# Mutational analysis of a nanobody designed against scallop Multimerin-2

The target was a 99-residue sequence from Multimerin-2 of the scallop Mizuhopecten yessoensis, possibly a single domain of that protein. The site lay across β-strands that presented aromatic and aliphatic side chains alongside several arginines.

Target sequence: MNNGHDYHPSTGEFTCDVAGMYLFTLSANVSPGHEMLFCMKYNGHHWRYMAASGSGSHHQTASVSALYRMKHGDIMTVELTRNTDNTMATTTFEGVLLY

Starting nanobody (VHH) sequence: EVQLQASGGGLVQAGGSLRLSCAASGSTFGIVQRAWYRQSPGKERELVAKSLMGFIDYADSVKGRFTISNDAAKNTVDLQMNSLKPEDTAVYYCNALKEGPGIDPEPAIDVWGQGTQVTVSS

All structures and binding outcomes described here were computed rather than measured. Residues were numbered sequentially along each chain, without an antibody numbering scheme.

In the starting model, binder Val32 in CDR1 and Leu52, Met53 and Phe55 in CDR2 covered a patch around target Leu37 and Tyr49. CDR3 ran along target Tyr42, His45 to Tyr49, and Leu67 to Arg69. Each step introduced three mutations into the best binder so far, termed the parent.

## The Tyr49 patch and the adjoining strands

In step 1, Val32Phe, Asp57Leu and Glu106Ile within the binding region were predicted to strongly disfavor binding. In the parent, Val32 rested on target Tyr49, Asp57 formed a salt bridge with target Arg82, and Glu106 grazed target Tyr42 and Trp47. The variant could not be placed reliably, so crowding of Tyr49 by the larger phenylalanine remained only a possibility.

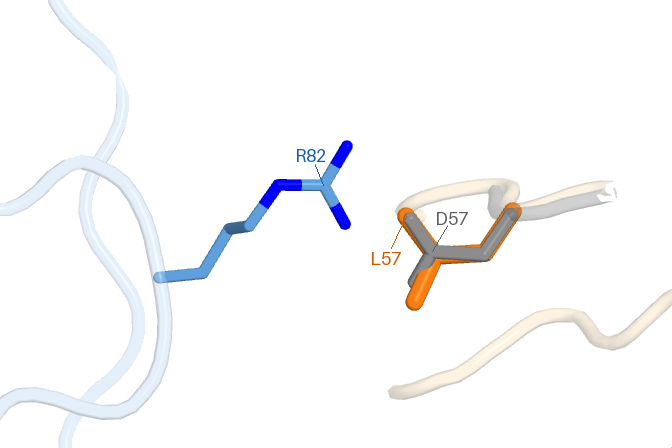
Asp57Leu near target Arg82, with the variant laid onto the parent's pose (old side chain gray, new side chain orange, target residues blue). In every panel, a dashed line is a polar contact in that particular model; some don't hold up in repeat predictions, and the text doesn't count them.

Step 2 compared the Glu99Arg, Ile103Val and Glu106Arg variant with the parent, and the variant was predicted to bind far more weakly. Binder Glu99 had lain against target Arg48 and hydrogen-bonded to the backbone of target Tyr49, while Ile103 had contacted target Leu67. No dependable complex emerged. Two acid-to-arginine exchanges may have been poorly suited to a site already bearing arginines.

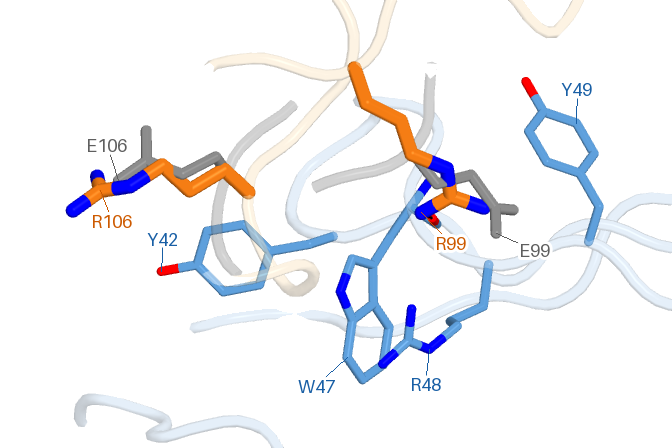
Glu99Arg and Glu106Arg with target Tyr42, Trp47, Arg48 and Tyr49.

In step 3, Met53Phe, Phe55Tyr and Asp57Gly, when placed in the parent, seemed unfavorable to predicted binding. Binder Met53 had covered target Leu37, Tyr49 and Ala51, and Phe55 had covered target Glu35, Met36, Leu37 and Arg82. Glycine could not keep the salt bridge to Arg82 and might have loosened CDR2, but the variant's position was too uncertain to identify a cause.

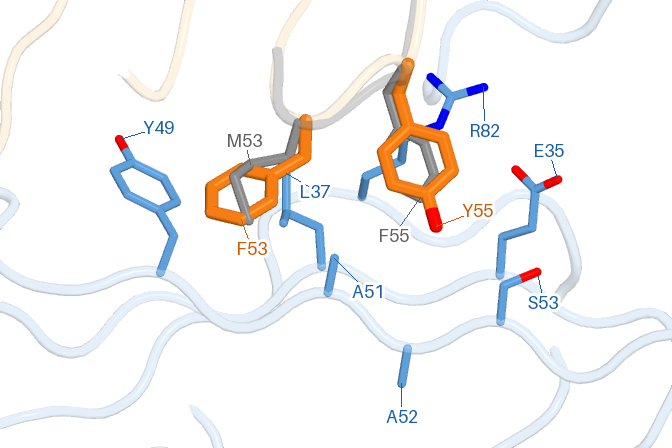
Phe55Tyr and Met53Phe among target residues including Glu35, Leu37, Tyr49 and Arg82.

For step 4, comprising Gly100Ala, Asp104Arg and Glu106Gly, the computed verdict was neutral for binding. Binder Ala100 kept the backbone hydrogen bond to target Arg48, and Gly106 only brushed target Trp47 and Tyr68. Arg104 lost the salt bridge to target Arg69, and the contacts of binder Pro101 and Ile103 also lapsed, while binder Leu97 reached target Tyr49. The salt bridge thus appeared dispensable in this setting. The parent was retained.

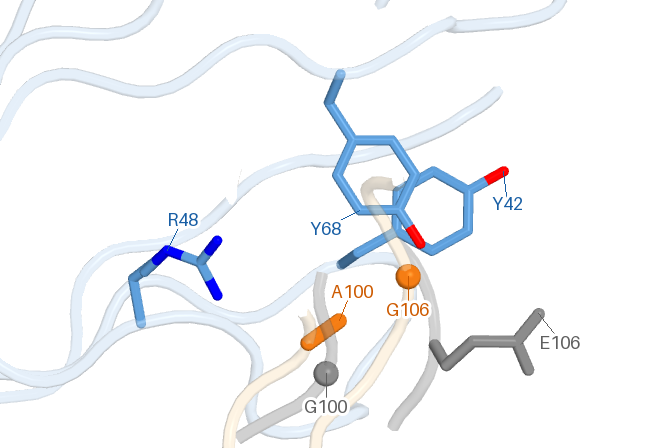
Gly100Ala and Glu106Gly with target Tyr42, Arg48 and Tyr68.

Step 5 introduced Phe55Leu, Glu99Val and Glu106Thr, a probable large impairment of predicted binding. The model gave no trustworthy arrangement of the two chains. Leucine offered less surface than the ring that had spanned target Glu35 to Leu37, and valine had no side-chain acceptor for the backbone of target Tyr49. Either loss could have contributed.

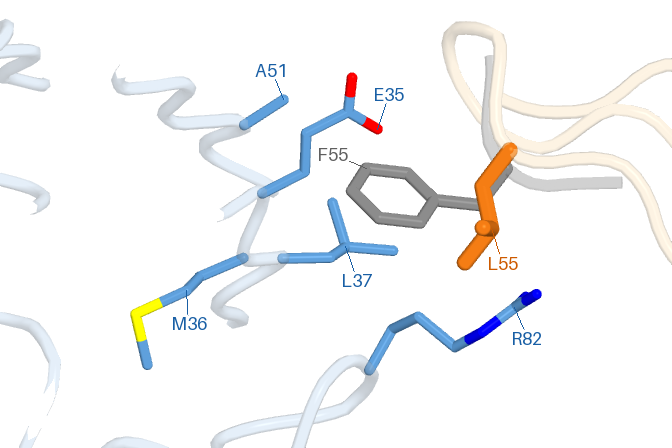
Phe55Leu, laid onto the parent's pose, with target Glu35, Met36, Leu37, Ala51 and Arg82.

Predicted affinity after Leu52Phe, Phe55Trp and Glu99Lys, in step 6, stood far below that of the parent. Binder Leu52 had fitted against target Leu37 and Tyr49. Enlarging both CDR2 residues may have overfilled that patch, and lysine would have brought a positive charge toward target Arg48. No reliable structure was available to check either inference.

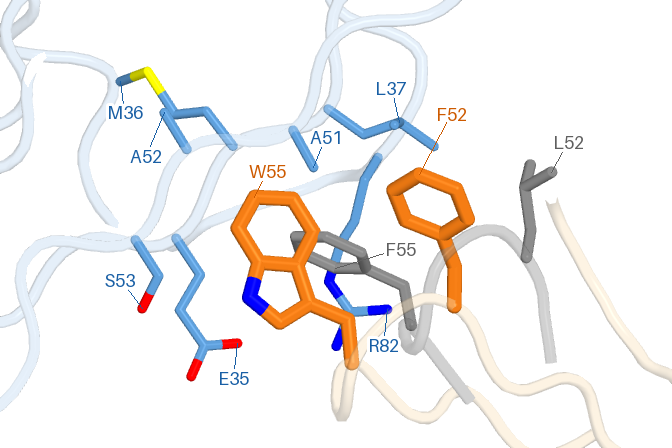
Phe55Trp and Leu52Phe among target residues including Glu35, Met36, Leu37 and Arg82.

In step 7, Glu99Ser, Gly102Leu and Glu106Met within CDR3 were predicted to disfavor binding. Binder Gly102 had shared a main-chain hydrogen bond with target Leu67, possibly in a conformation less accessible to leucine. Serine may also have been too short to replace Glu99. The new contacts could not be established.

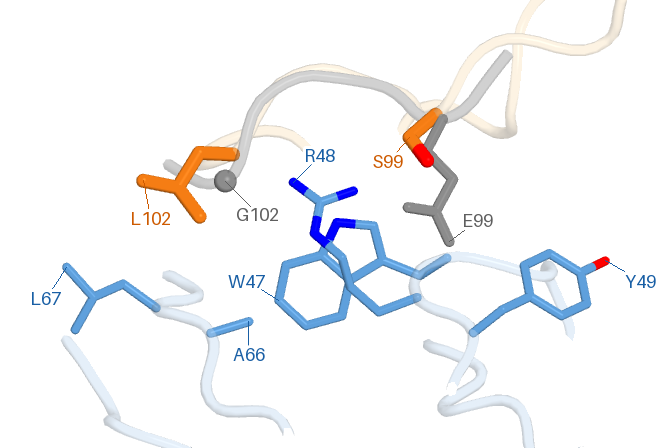
Gly102Leu and Glu99Ser with target Trp47, Arg48, Tyr49, Ala66 and Leu67.

## Contacts around target Arg48 and Arg82

Step 8 set the Met53Phe, Ile56Val and Gly100Arg variant against the parent, and the two were predicted to bind about equally. Binder Phe53 covered target Leu37, Tyr49 and Ala51 as methionine had, suggesting that another hydrophobic shape could serve. Val56 lost a marginal contact with target Arg82, binder positions 100 and 101 lost their hydrogen bonds to target Arg48, and Ile103 left target Leu67. New contacts from binder Leu97 and Glu99 to target His46 may have compensated. The variant was not carried forward.

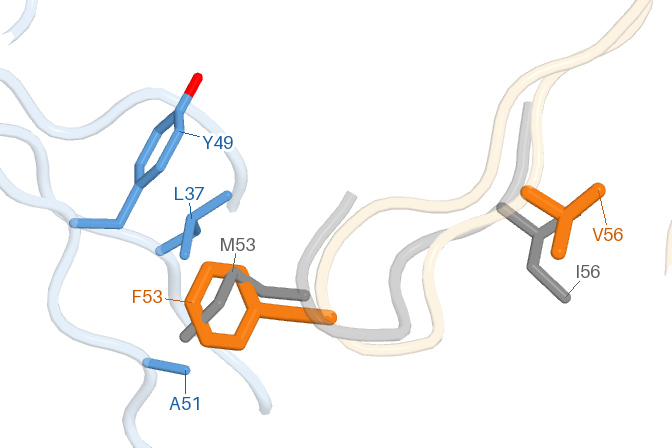
Met53Phe and Ile56Val with target Leu37, Tyr49 and Ala51.

In step 9, Phe55Tyr, Asp57Trp and Pro101Asp seemed inconsequential for predicted binding. Binder Tyr55 still met target Glu35 and Arg82, though no longer Met36 or Leu37. Trp57 gave up the salt bridge to target Arg82, and Asp101 the backbone hydrogen bond to target Arg48, so neither interaction appeared essential here. Elsewhere, binder Leu97 gained target Tyr49 and Pro105 lost target Tyr68. The parent was kept.

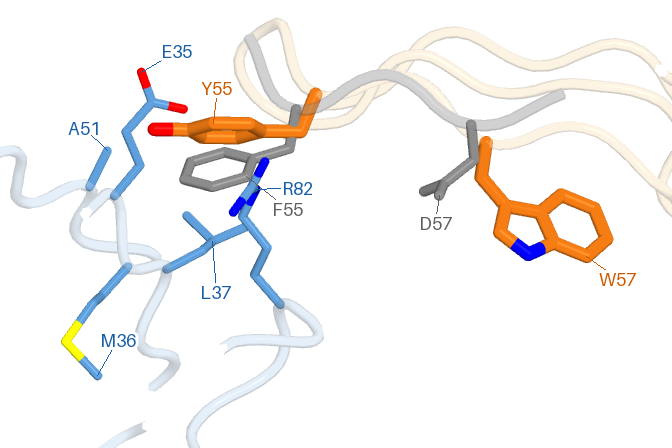
Phe55Tyr and Asp57Trp with target Glu35, Met36, Leu37, Ala51 and Arg82.

For step 10, comprising Phe55Gly, Glu99Gln and Pro105Val, the computed verdict was strongly destabilizing for binding. The mutations removed the ring at binder position 55, the charge at 99, and a proline that had nestled among target Tyr42, Trp47 and Tyr68. No credible bound geometry was obtained, and the three effects could not be separated.

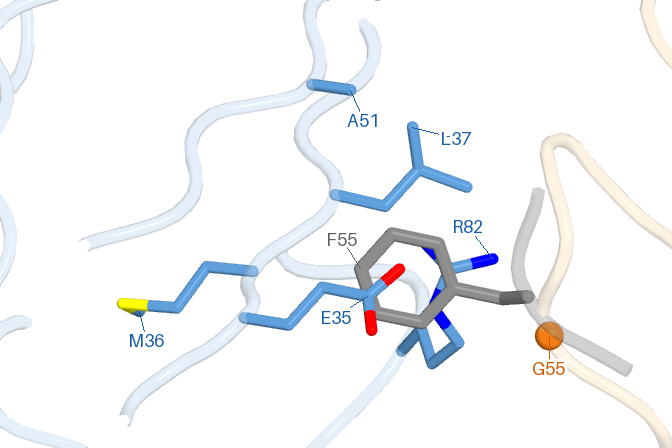
Phe55Gly with target Glu35, Met36, Leu37, Ala51 and Arg82.

Step 11 introduced Val32Phe, Asp57Tyr and Gly100Gln, a probable impairment of predicted binding. The variant's placement was uncertain. The contacts of binder Asp57 with target Arg82 and Gly100 with target Arg48 had each been lost before without net cost. Suspicion therefore fell on excess bulk at position 32, beside target Tyr49, although Val32Phe was never tested alone.

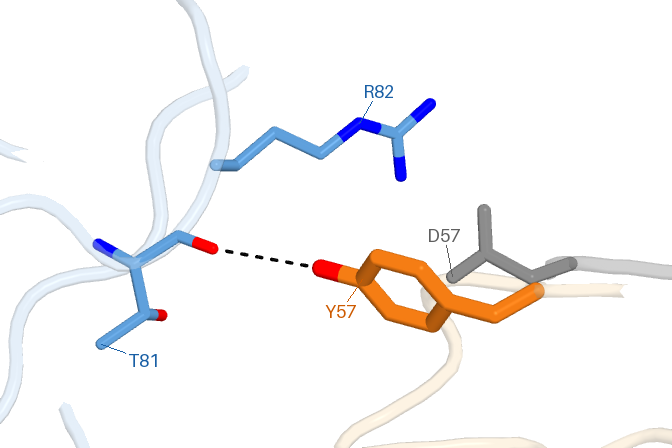
Asp57Tyr with target Thr81 and Arg82.

## CDR3 along target Trp47 and Leu67

Predicted affinity after Pro101Ala, Ile103Pro and Ala108Met, in step 12, stood far above that of the parent. Binder Ala101 lost the backbone hydrogen bond to target Arg48. Pro103, however, kept the contact with target Leu67, added target Met21, and formed a main-chain hydrogen bond with target Arg69. Where Ala108 had offered a backbone hydrogen bond to target His46, Met108 lay across target His46, Trp47 and Tyr49. Binder Pro107 also gained Trp47.

A flexible, polarizable methionine suits aromatic surfaces, and proline can hold a loop in a binding conformation. Both effects plausibly contributed, but neither was isolated. This variant became the parent.

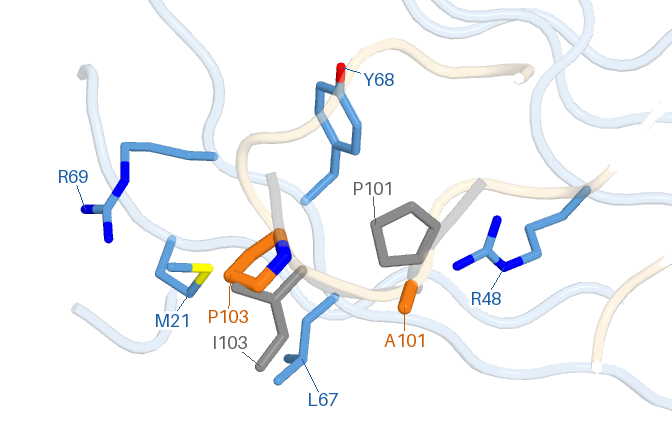
Ile103Pro and Pro101Ala with target Met21, Arg48, Leu67, Tyr68 and Arg69.

In step 13, Met53Leu, Ala101Gln and Pro103Trp had a neutral influence on predicted binding. Binder Leu53 held target Leu37 and Tyr49 but not Ala51, and Gln101 stayed peripheral. Trp103 retained only target Leu67, and binder Asp104 lost its salt bridge. New backbone hydrogen bonds, from binder Gly100 to target Trp47 and from Gly102 to target Arg69, may have offset these losses. The parent was unchanged.

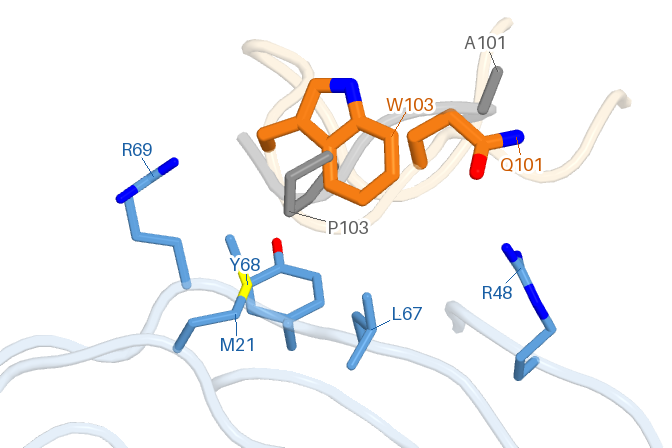
Pro103Trp and Ala101Gln with target Met21, Arg48, Leu67, Tyr68 and Arg69.

Step 14 compared the Glu99Met, Gly100Asp and Met108Asn variant with the parent, and the variant was predicted to bind far more weakly. In this parent, Glu99 formed a salt bridge with target Arg48 as well as its hydrogen bond to the backbone of target Tyr49. Met99 made neither, resting instead on target His46 and Tyr49. Asp100 preserved the backbone bond to target Arg48, but Asn108 made no lasting contact, and binder Pro105 replaced Pro107 on target Trp47. Losing both the acid at 99 and the nonpolar cover at 108 was a likely explanation.

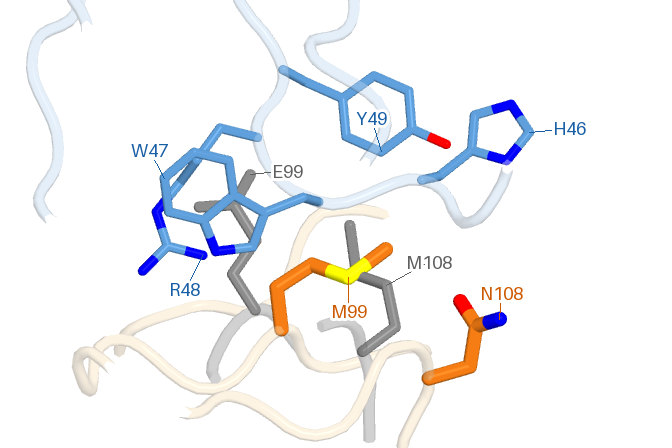
Glu99Met and Met108Asn with target His46, Trp47, Arg48 and Tyr49.

In step 15, Leu52Asp, Gly100His and Pro107Met seemed highly unfavorable to predicted binding. The complex could not be modelled with confidence. Aspartate would have placed a charge where binder Leu52 had met target Leu37 and Tyr49. Methionine at 107 may also have relaxed a segment in which proline had rested on target Tyr42, His45 and Trp47.

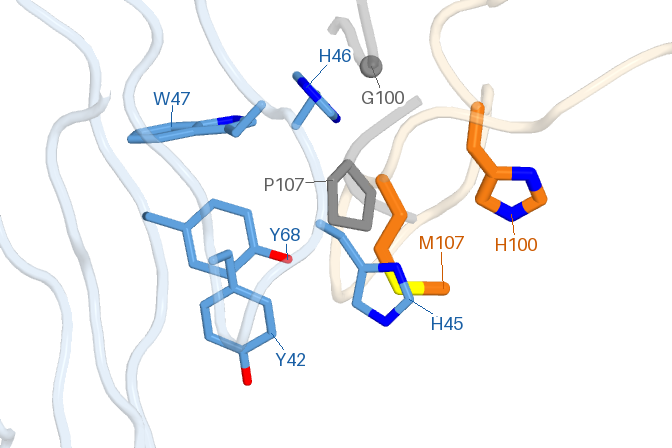
Pro107Met and Gly100His with target Tyr42, His45, His46, Trp47 and Tyr68.

For step 16, comprising Leu52Phe, Pro103Ser and Pro107Tyr, the computed verdict was strongly destabilizing for binding. Binder Phe52 kept the same partners as leucine. Ser103 disengaged from target Met21, Leu67 and Arg69, and binder Asp104 lost its salt bridge. Tyr107 retained target Tyr42 and His45 but not Trp47. The contact losses thus pointed toward CDR3, without excluding a cost at position 52.

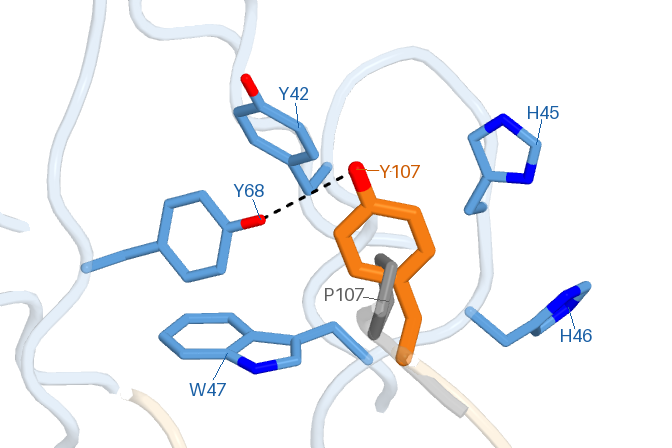
Pro107Tyr with target Tyr42, His45, His46, Trp47 and Tyr68.

Step 17 introduced Ile56Met, Asp57Trp and Pro103Phe, a probable impairment of predicted binding. Both CDR2 positions lost touch with target Arg82. Binder Phe103 still covered target Met21 and Leu67 but lacked the main-chain bond to target Arg69, and Pro107 left target Trp47. Because Asp57Trp had been tolerated in step 9, the CDR3 changes were the likelier cause. Unlike in step 13, no replacement backbone bond to Arg69 appeared.

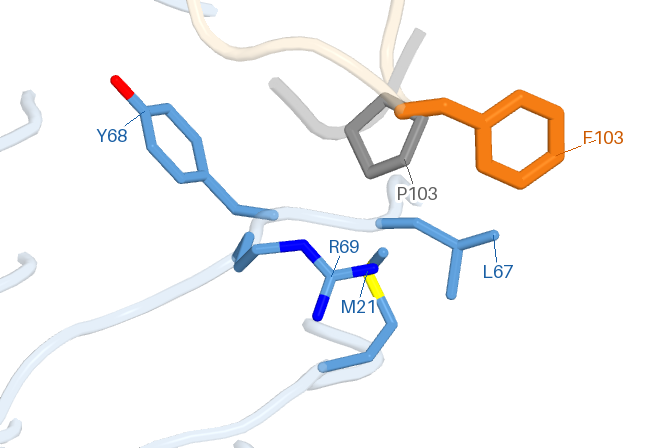
Pro103Phe with target Met21, Leu67, Tyr68 and Arg69.

Predicted affinity after Phe29Ser, Gly100Asn and Pro105Lys, in step 18, stood above that of the parent. Binder position 29 had no persistent target contact before or after. Asn100 and Lys105 kept the parent's backbone hydrogen bonds to target Arg48 and Tyr68, respectively. The contacts therefore did not explain the gain. All three mutations were carried forward.

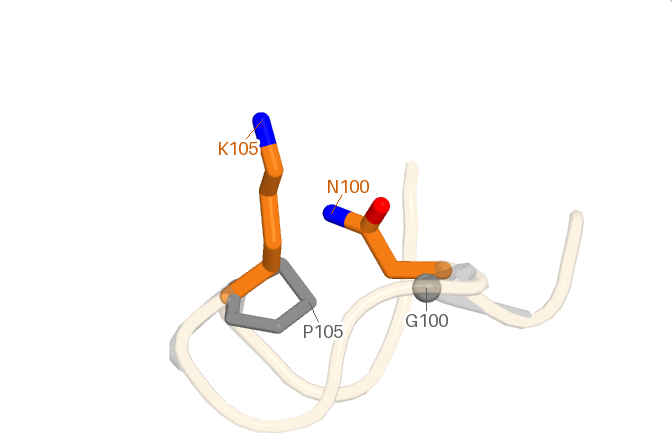
Pro105Lys and Gly100Asn, with no target residue near enough to be drawn.

## The interface as a whole

The step 18 variant was the best design overall and was predicted to bind far better than the starting nanobody. It carried Phe29Ser, Gly100Asn, Pro101Ala, Ile103Pro, Pro105Lys and Ala108Met, and its interface was modelled with confidence.

Final nanobody sequence: EVQLQASGGGLVQAGGSLRLSCAASGSTSGIVQRAWYRQSPGKERELVAKSLMGFIDYADSVKGRFTISNDAAKNTVDLQMNSLKPEDTAVYYCNALKENAGPDKEPMIDVWGQGTQVTVSS

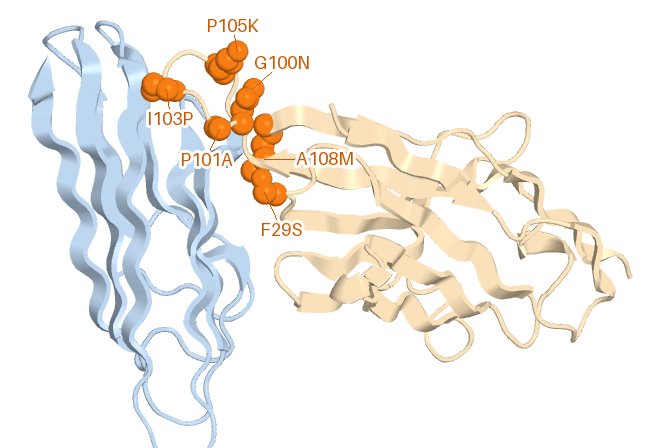
The final complex, with the target pale blue, the binder pale orange, and side chains differing from the start shown as orange spheres.

Because mutations always came in groups, preferences at single positions remained inferences. Over target Leu37 and Tyr49, the predictions favored moderately sized aliphatic residues at binder positions 32 and 52, a hydrophobic residue at 53, and a ring such as phenylalanine or tyrosine at 55. They also favored glutamate at binder position 99, beside target Arg48 and the backbone of Tyr49, since every variant that replaced it fared worse.

Further along CDR3, the predictions favored Pro103 against target Met21 and Leu67, with main-chain pairing to target Arg69. They favored Pro107 on target Tyr42 and Trp47, and a long nonpolar side chain, methionine, at 108 across target His46, Trp47 and Tyr49. Binder positions 100 and 101 accepted varied side chains, and the salt bridges of binder Asp57 and Asp104 could each be lost in some settings.

The changes to avoid, on these predictions, were added bulk at binder position 32, a charge or ring at 52, loss of the ring at 55, loss of the acid at 99, replacement of Pro107, and small polar residues at 103 or 108.